# Side-chain substitutions in a nanobody designed against an ester cyclase

Target, an ester cyclase from an Anaerolineales bacterium (possibly a single domain): MTPEEKMALVKGLILSRDVEAARQHPGLAEEIPMLQMLAIAFSDVEVAVPLQFCDGDWVATQAIYHQTHTGSFMGIPATNKRIKTEVLMFHRVVDGKIVQQHSQANSAEMMGELGALRRFDH

Starting nanobody, the binder, numbered sequentially: EVQLVESGGGLVQPGGSLRLSCVGSGRTLSDYLLGWYRQAPGQEPEFLARILLNDITYYADSVKGRFTISRDLAKSTVYLQMDYLKPEDTAVYYCNAFDVNRMRPAWGQGTQVTVSS

All structures and outcomes here are computed, and none has been checked by experiment.

## 1. Tyr58Phe + Phe98Tyr

The predicted effect is negative, so the starting design remains the reference, the design to which each variant's substitutions are applied and with which it is compared. In the reference, CDR2 Tyr58 lies against the target's Gly75, Ile76 and Pro77, while CDR3 Phe98 meets target Met34, Phe73 and Met74. The variant, which removes one hydroxyl and adds another, cannot be placed reliably, and neither substitution can be singled out.

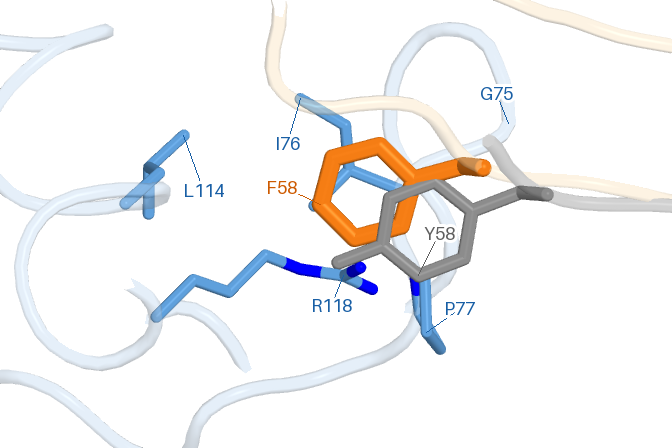
Tyr58Phe near target Gly75, Ile76 and Pro77, with the old side chain gray, the new one orange and target residues blue. Each close-up shows one of several predicted models, with close polar atoms joined by dashes; only those that persist from model to model count as bonds in the text.

## 2. Leu53Ile

This CDR2 substitution is predicted to be neutral and is not retained. Isoleucine keeps leucine's contacts with target Ala116 and Leu117 but loses the main-chain hydrogen bond to Ala116. Binder Leu52 and Asn54 gain contact with target Gly115, perhaps offsetting small losses elsewhere.

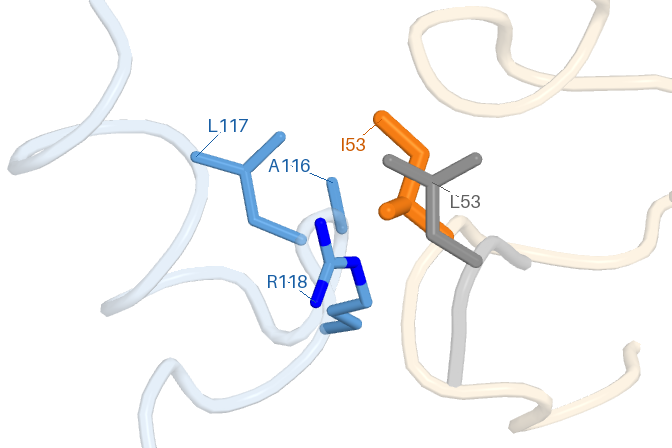
Leu53Ile beside target Ala116, Leu117 and Arg118.

## 3. Tyr58Thr

Threonine is predicted to be damaging, and the variant has no dependable binding mode. Its short side chain probably cannot cover the target's Gly75–Pro77 loop as the tyrosine ring does.

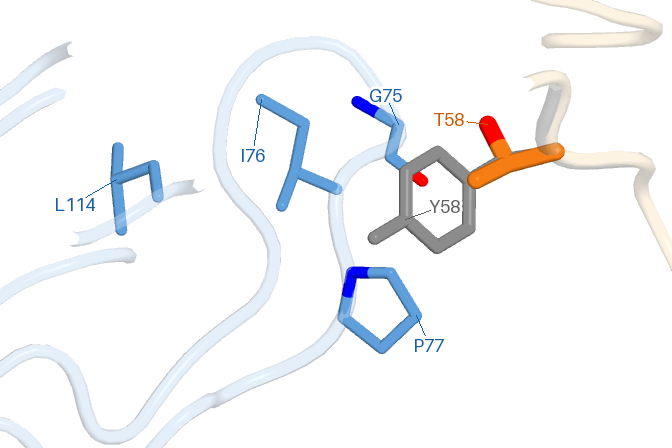
Tyr58Thr overlaid on the reference pose, near target Gly75, Ile76 and Pro77.

## 4. Arg104Lys

Lysine is predicted to be tolerated, without improving on the reference. CDR3 Arg104 forms a salt bridge with target Glu31, whereas lysine makes no lasting contact despite its charge. Binder Leu33 newly touches target Met111. The salt bridge appears dispensable.

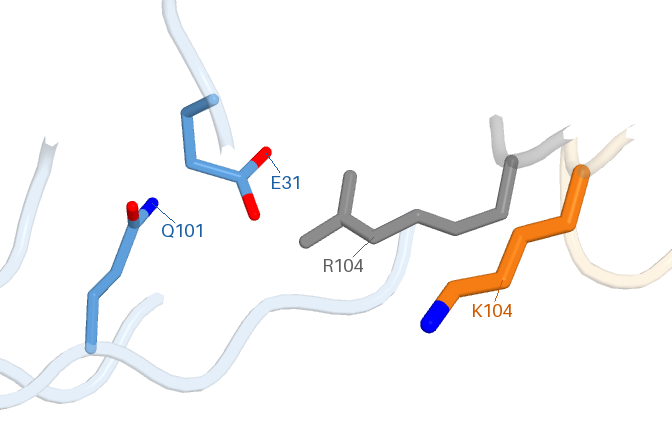
Arg104Lys with target Glu31 and Gln101.

## 5. Leu52Phe + Met103Leu

Together these have a negative predicted effect. In the reference, CDR2 Leu52 rests against target Ile76 and Ala116, and CDR3 Met103 against target Met34 and Met110. The variant's placement is uncertain. A ring may crowd position 52, although the pair does not isolate that effect.

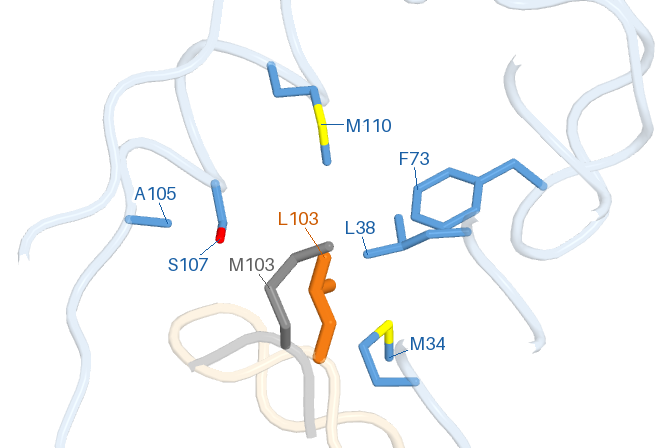
Met103Leu among target Met34, Leu38, Ala105 and Met110.

## 6. Ser30Arg + Leu53Ile

The predicted effect is neutral, and the reference stands. CDR1 Ser30 only grazes target Arg118, and arginine finds no stable partner. Ile53 still touches target Ala116, but lacks leucine's hydrogen bond to it and the contact with Leu117.

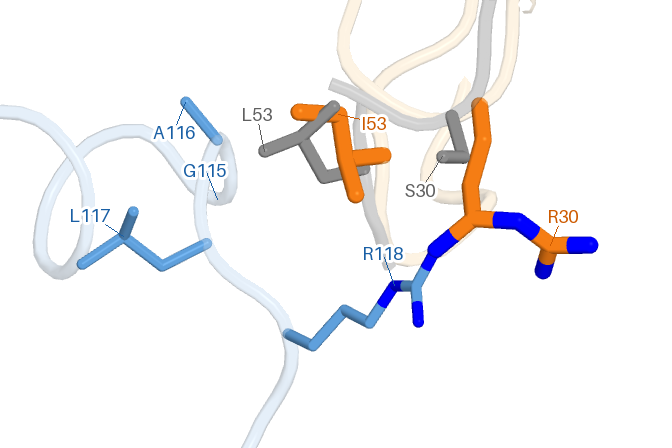
Ser30Arg + Leu53Ile near target Ala116, Leu117 and Arg118.

## 7. Ile56Ala

Alanine is predicted to be tolerated but brings no gain and is not kept. CDR2 Ile56 makes only marginal contact with target Gly115, so shortening it probably sacrifices little buried surface.

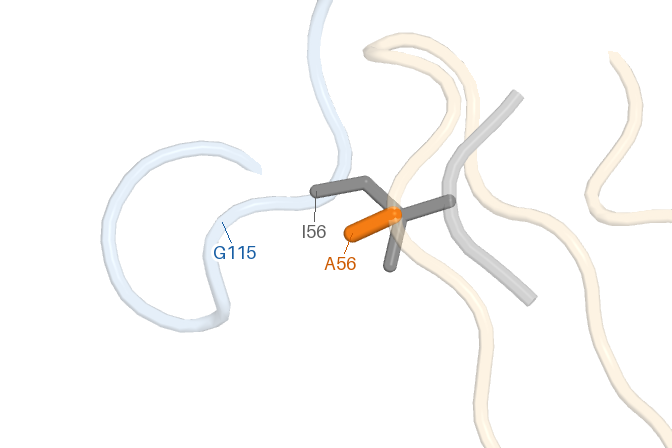
Ile56Ala beside target Gly115.

## 8. Arg50Met

This substitution is predicted to be damaging, leaving the binder without a well-defined position. CDR2 Arg50 lies against target Met74 and hydrogen-bonds to its backbone. Methionine remains long but cannot donate that bond, which may explain the result.

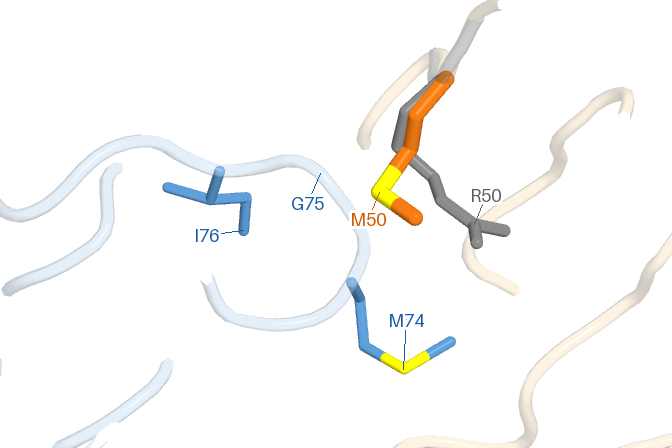
Arg50Met overlaid on the reference pose, near target Met74, Gly75 and Ile76.

## 9. Tyr58Glu

For glutamate the predicted effect is negative, and no reliable complex emerges. A carboxylate is costly to strip of water and is probably a poor substitute for a ring against the target's nonpolar Ile76 and Pro77.

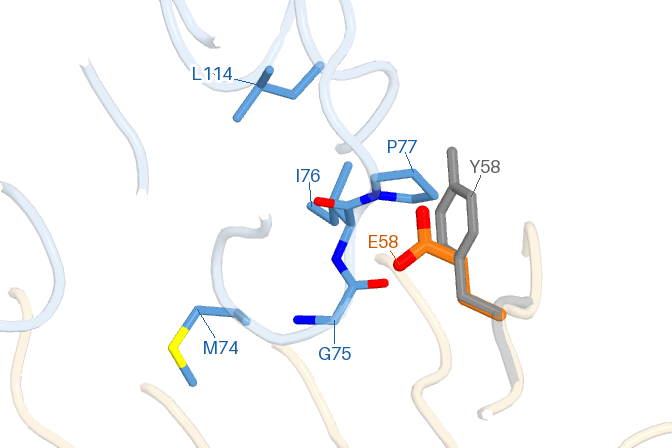
Tyr58Glu overlaid on the reference pose, near target Gly75, Ile76 and Pro77.

## 10. Arg104Asn

Asparagine is predicted to make no appreciable difference and is not adopted. It gives up the salt bridge to target Glu31 and merely brushes target Met34. Binder Asn101 gains a hydrogen bond from its backbone to target Gln104, while binder Leu53 and Tyr58 each lose some packing. Even the positive charge seems optional here.

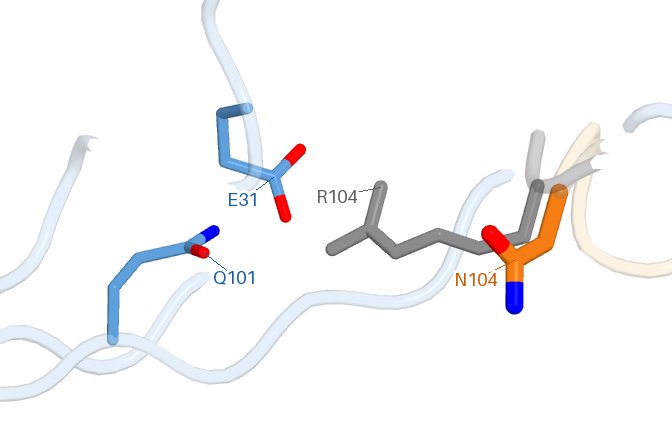
Arg104Asn with target Glu31 and Gln101.

## 11. Tyr58Asp + Phe98Tyr

The pair is predicted to be damaging, with no trustworthy docking arrangement. Aspartate removes the ring from the target's Gly75–Pro77 loop, and tyrosine brings a hydroxyl toward target Met34, Phe73 and Met74. Either could be unfavorable in these nonpolar surroundings.

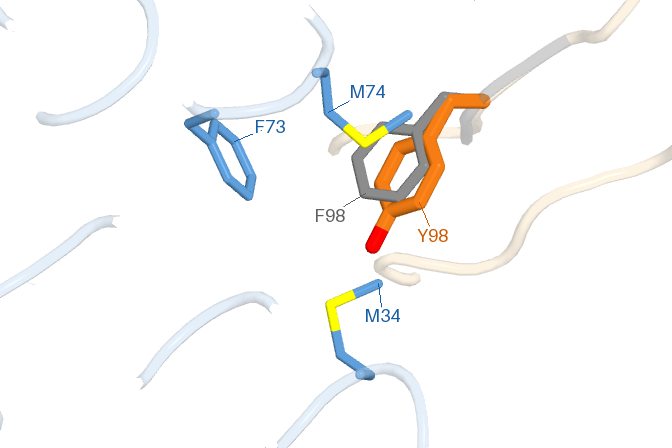
Phe98Tyr overlaid on the reference pose, near target Met34, Phe73 and Met74.

## 12. Tyr58Trp

A negative effect is predicted for tryptophan, and the binding geometry is again unresolved. Aromatic character alone seems insufficient against the target's Gly75–Pro77 loop, where the larger indole may fit poorly.

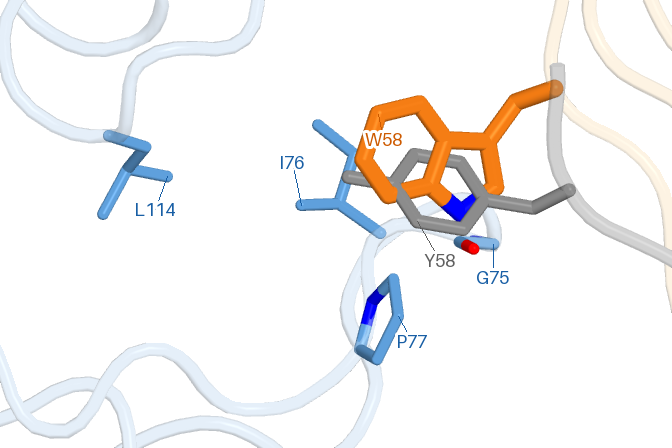
Tyr58Trp near target Gly75, Ile76, Pro77 and Leu114.

## 13. Arg50Ser

Serine is predicted to be strongly advantageous, and this variant becomes the reference. Like arginine, it touches target Met74 and hydrogen-bonds to its backbone. Framework Phe47 now also reaches Met74, binder Phe98 shifts from target Met34 to Met37, and the backbone of binder Asn101 bonds to target Gln104. Binder Leu53 loses its hold on target Ala116.

Given the methionine result, a plausible reading is that this position needs a hydrogen-bond donor, and that a small, uncharged one lets the target loop settle more closely against the binder.

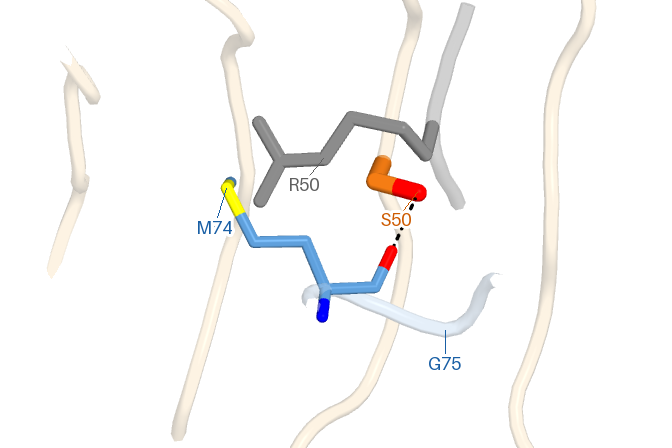
Arg50Ser beside target Met74 and Gly75.

## 14. Tyr58Phe + Arg104Phe

The predicted effect is negative, so the Ser50 design remains the reference. Phe58 preserves tyrosine's contacts with target Gly75, Ile76 and Pro77. Binder Arg104, which now forms salt bridges with target Glu30 and Glu31, gives way to a ring that simply lies against them. New hydrogen bonds from binder Leu53 and Asn54 to the backbone of target Ala116 and Leu117 do not compensate.

Since lysine and asparagine are tolerated at 104 in the starting design, a nonpolar ring beside acidic residues may be the difficulty. The missing hydroxyl at 58 could also contribute.

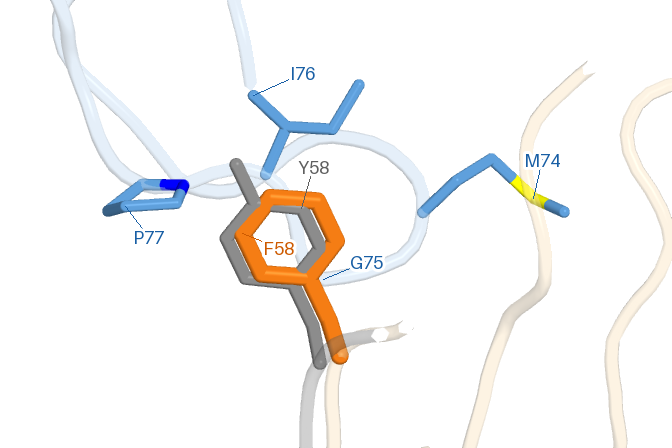
Tyr58Phe near target Met74, Gly75, Ile76 and Pro77.

## 15. Met103Leu + Pro105Leu

These CDR3 substitutions have a positive predicted effect, and both enter the reference. Met103, by now touching target Ala105, Ser107 and Met110, becomes a leucine that retains only Ala105. Binder Leu105 meets target Pro33, Met34 and Met37, as proline does, and the backbone of binder Arg102 gains a hydrogen bond to target Ser103.

The contacts do not clearly explain the gain, though removing proline may let the loop adjust. Met103Leu, part of the unfavorable variant 5, is acceptable in this setting.

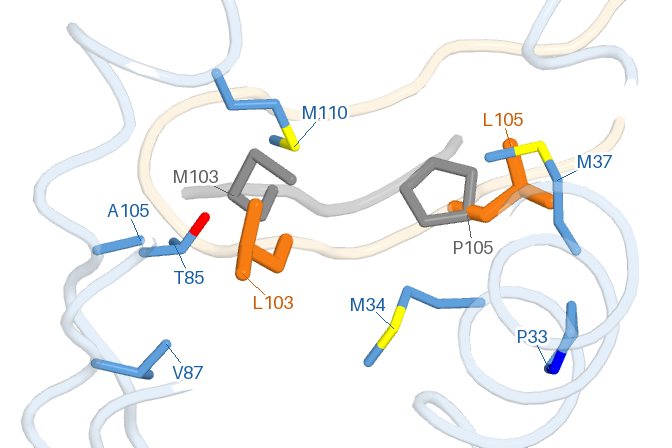
Met103Leu + Pro105Leu near target Pro33, Met34, Met37, Ala105 and Met110.

## 16. Phe98Leu

Leucine is predicted to be advantageous and is carried forward. It keeps phenylalanine's contacts with target Phe73 and Met74 and exchanges Met37 for Met34. Binder Leu103 gains target Met34 and Met110, while binder Leu33 loses target Phe73 and the hydrogen bond from binder Arg102 disappears. A smaller hydrophobic side chain may let CDR3 fit this methionine-rich patch better.

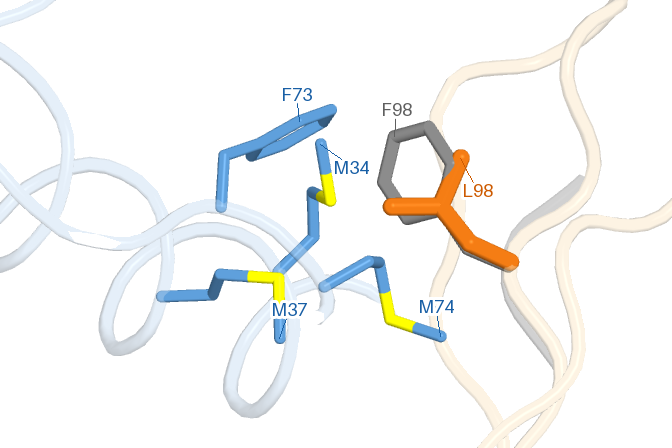
Phe98Leu among target Met34, Met37, Phe73 and Met74.

## 17. Asn101Leu + Leu105Gly

The predicted effect is positive, and both substitutions are retained. Binder Leu101 keeps asparagine's main-chain hydrogen bond with target Ala105 and adds packing against target Gln104 and Met111. Binder Gly105 trades leucine's contacts with target Pro33, Met34 and Met37 for a main-chain hydrogen bond with target Glu30.

Binder Arg27 gains a salt bridge to Glu30, and binder Glu1 now touches that residue without the earlier close approach of like charges. Binder Leu33 replaces Leu52 against target Ala116, and binder Asn54 loses its bond to target Gly115. Added nonpolar burial and backbone freedom could both help, but their contributions cannot be separated.

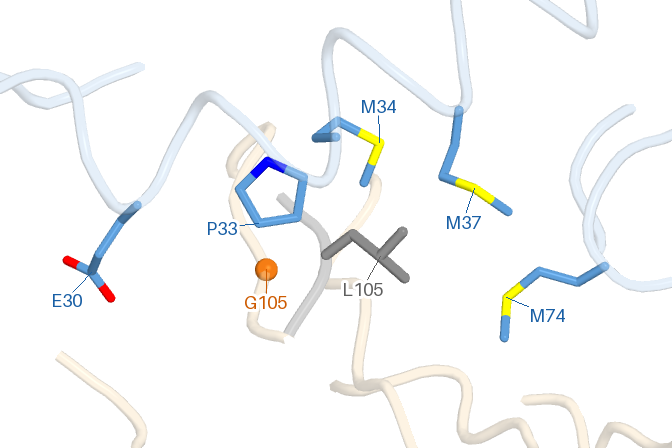
Leu105Gly near target Glu30, Pro33, Met34 and Met37.

## Final design and the target's preferences

Variant 17 is the best design overall. It carries Arg50Ser + Phe98Leu + Asn101Leu + Met103Leu + Pro105Gly, and its confidently modelled interface is predicted to be far better than the starting one.

Final sequence: EVQLVESGGGLVQPGGSLRLSCVGSGRTLSDYLLGWYRQAPGQEPEFLASILLNDITYYADSVKGRFTISRDLAKSTVYLQMDYLKPEDTAVYYCNALDVLRLRGAWGQGTQVTVSS

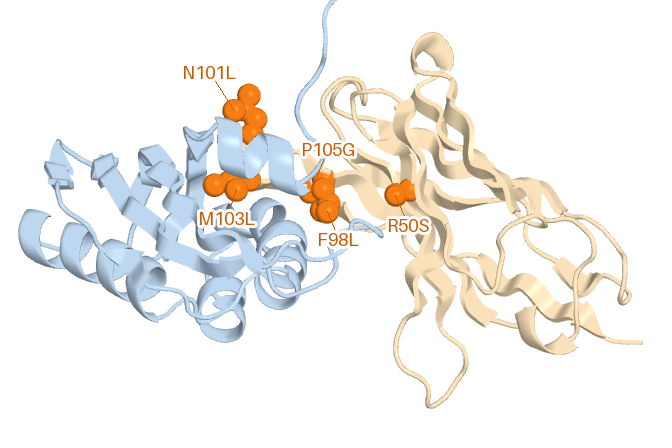
The final complex, with the target pale blue, the binder pale orange and side chains that differ from the start shown as orange spheres.

The predictions favor a largely hydrophobic interface secured by hydrogen bonds to the target's backbone. Around the target's Phe73–Pro77 loop, they favor a small polar serine at binder position 50 and tyrosine at 58, with binder Phe47 and Leu52 alongside. In CDR3, they favor leucine at 98, which together with Val100 covers the nonpolar surface around target Met34 and Phe73. Leucines at 101 and 103 reach the strand containing target Ala105, and glycine at 105 bonds to target Glu30, although support for these comes only from paired substitutions.

Binder Arg27 and Asp31 provide salt bridges to target Glu30 and Arg118, but their importance is untested. Positions 30, 53 and 56 accept the substitutions tried, and 104 accepts other polar residues. The predictions argue against methionine at 50 and against threonine, glutamate or tryptophan at 58. Phenylalanine at 52, 58 or 104, aspartate at 58 and tyrosine at 98 warrant caution, although each appears only in unfavorable pairs.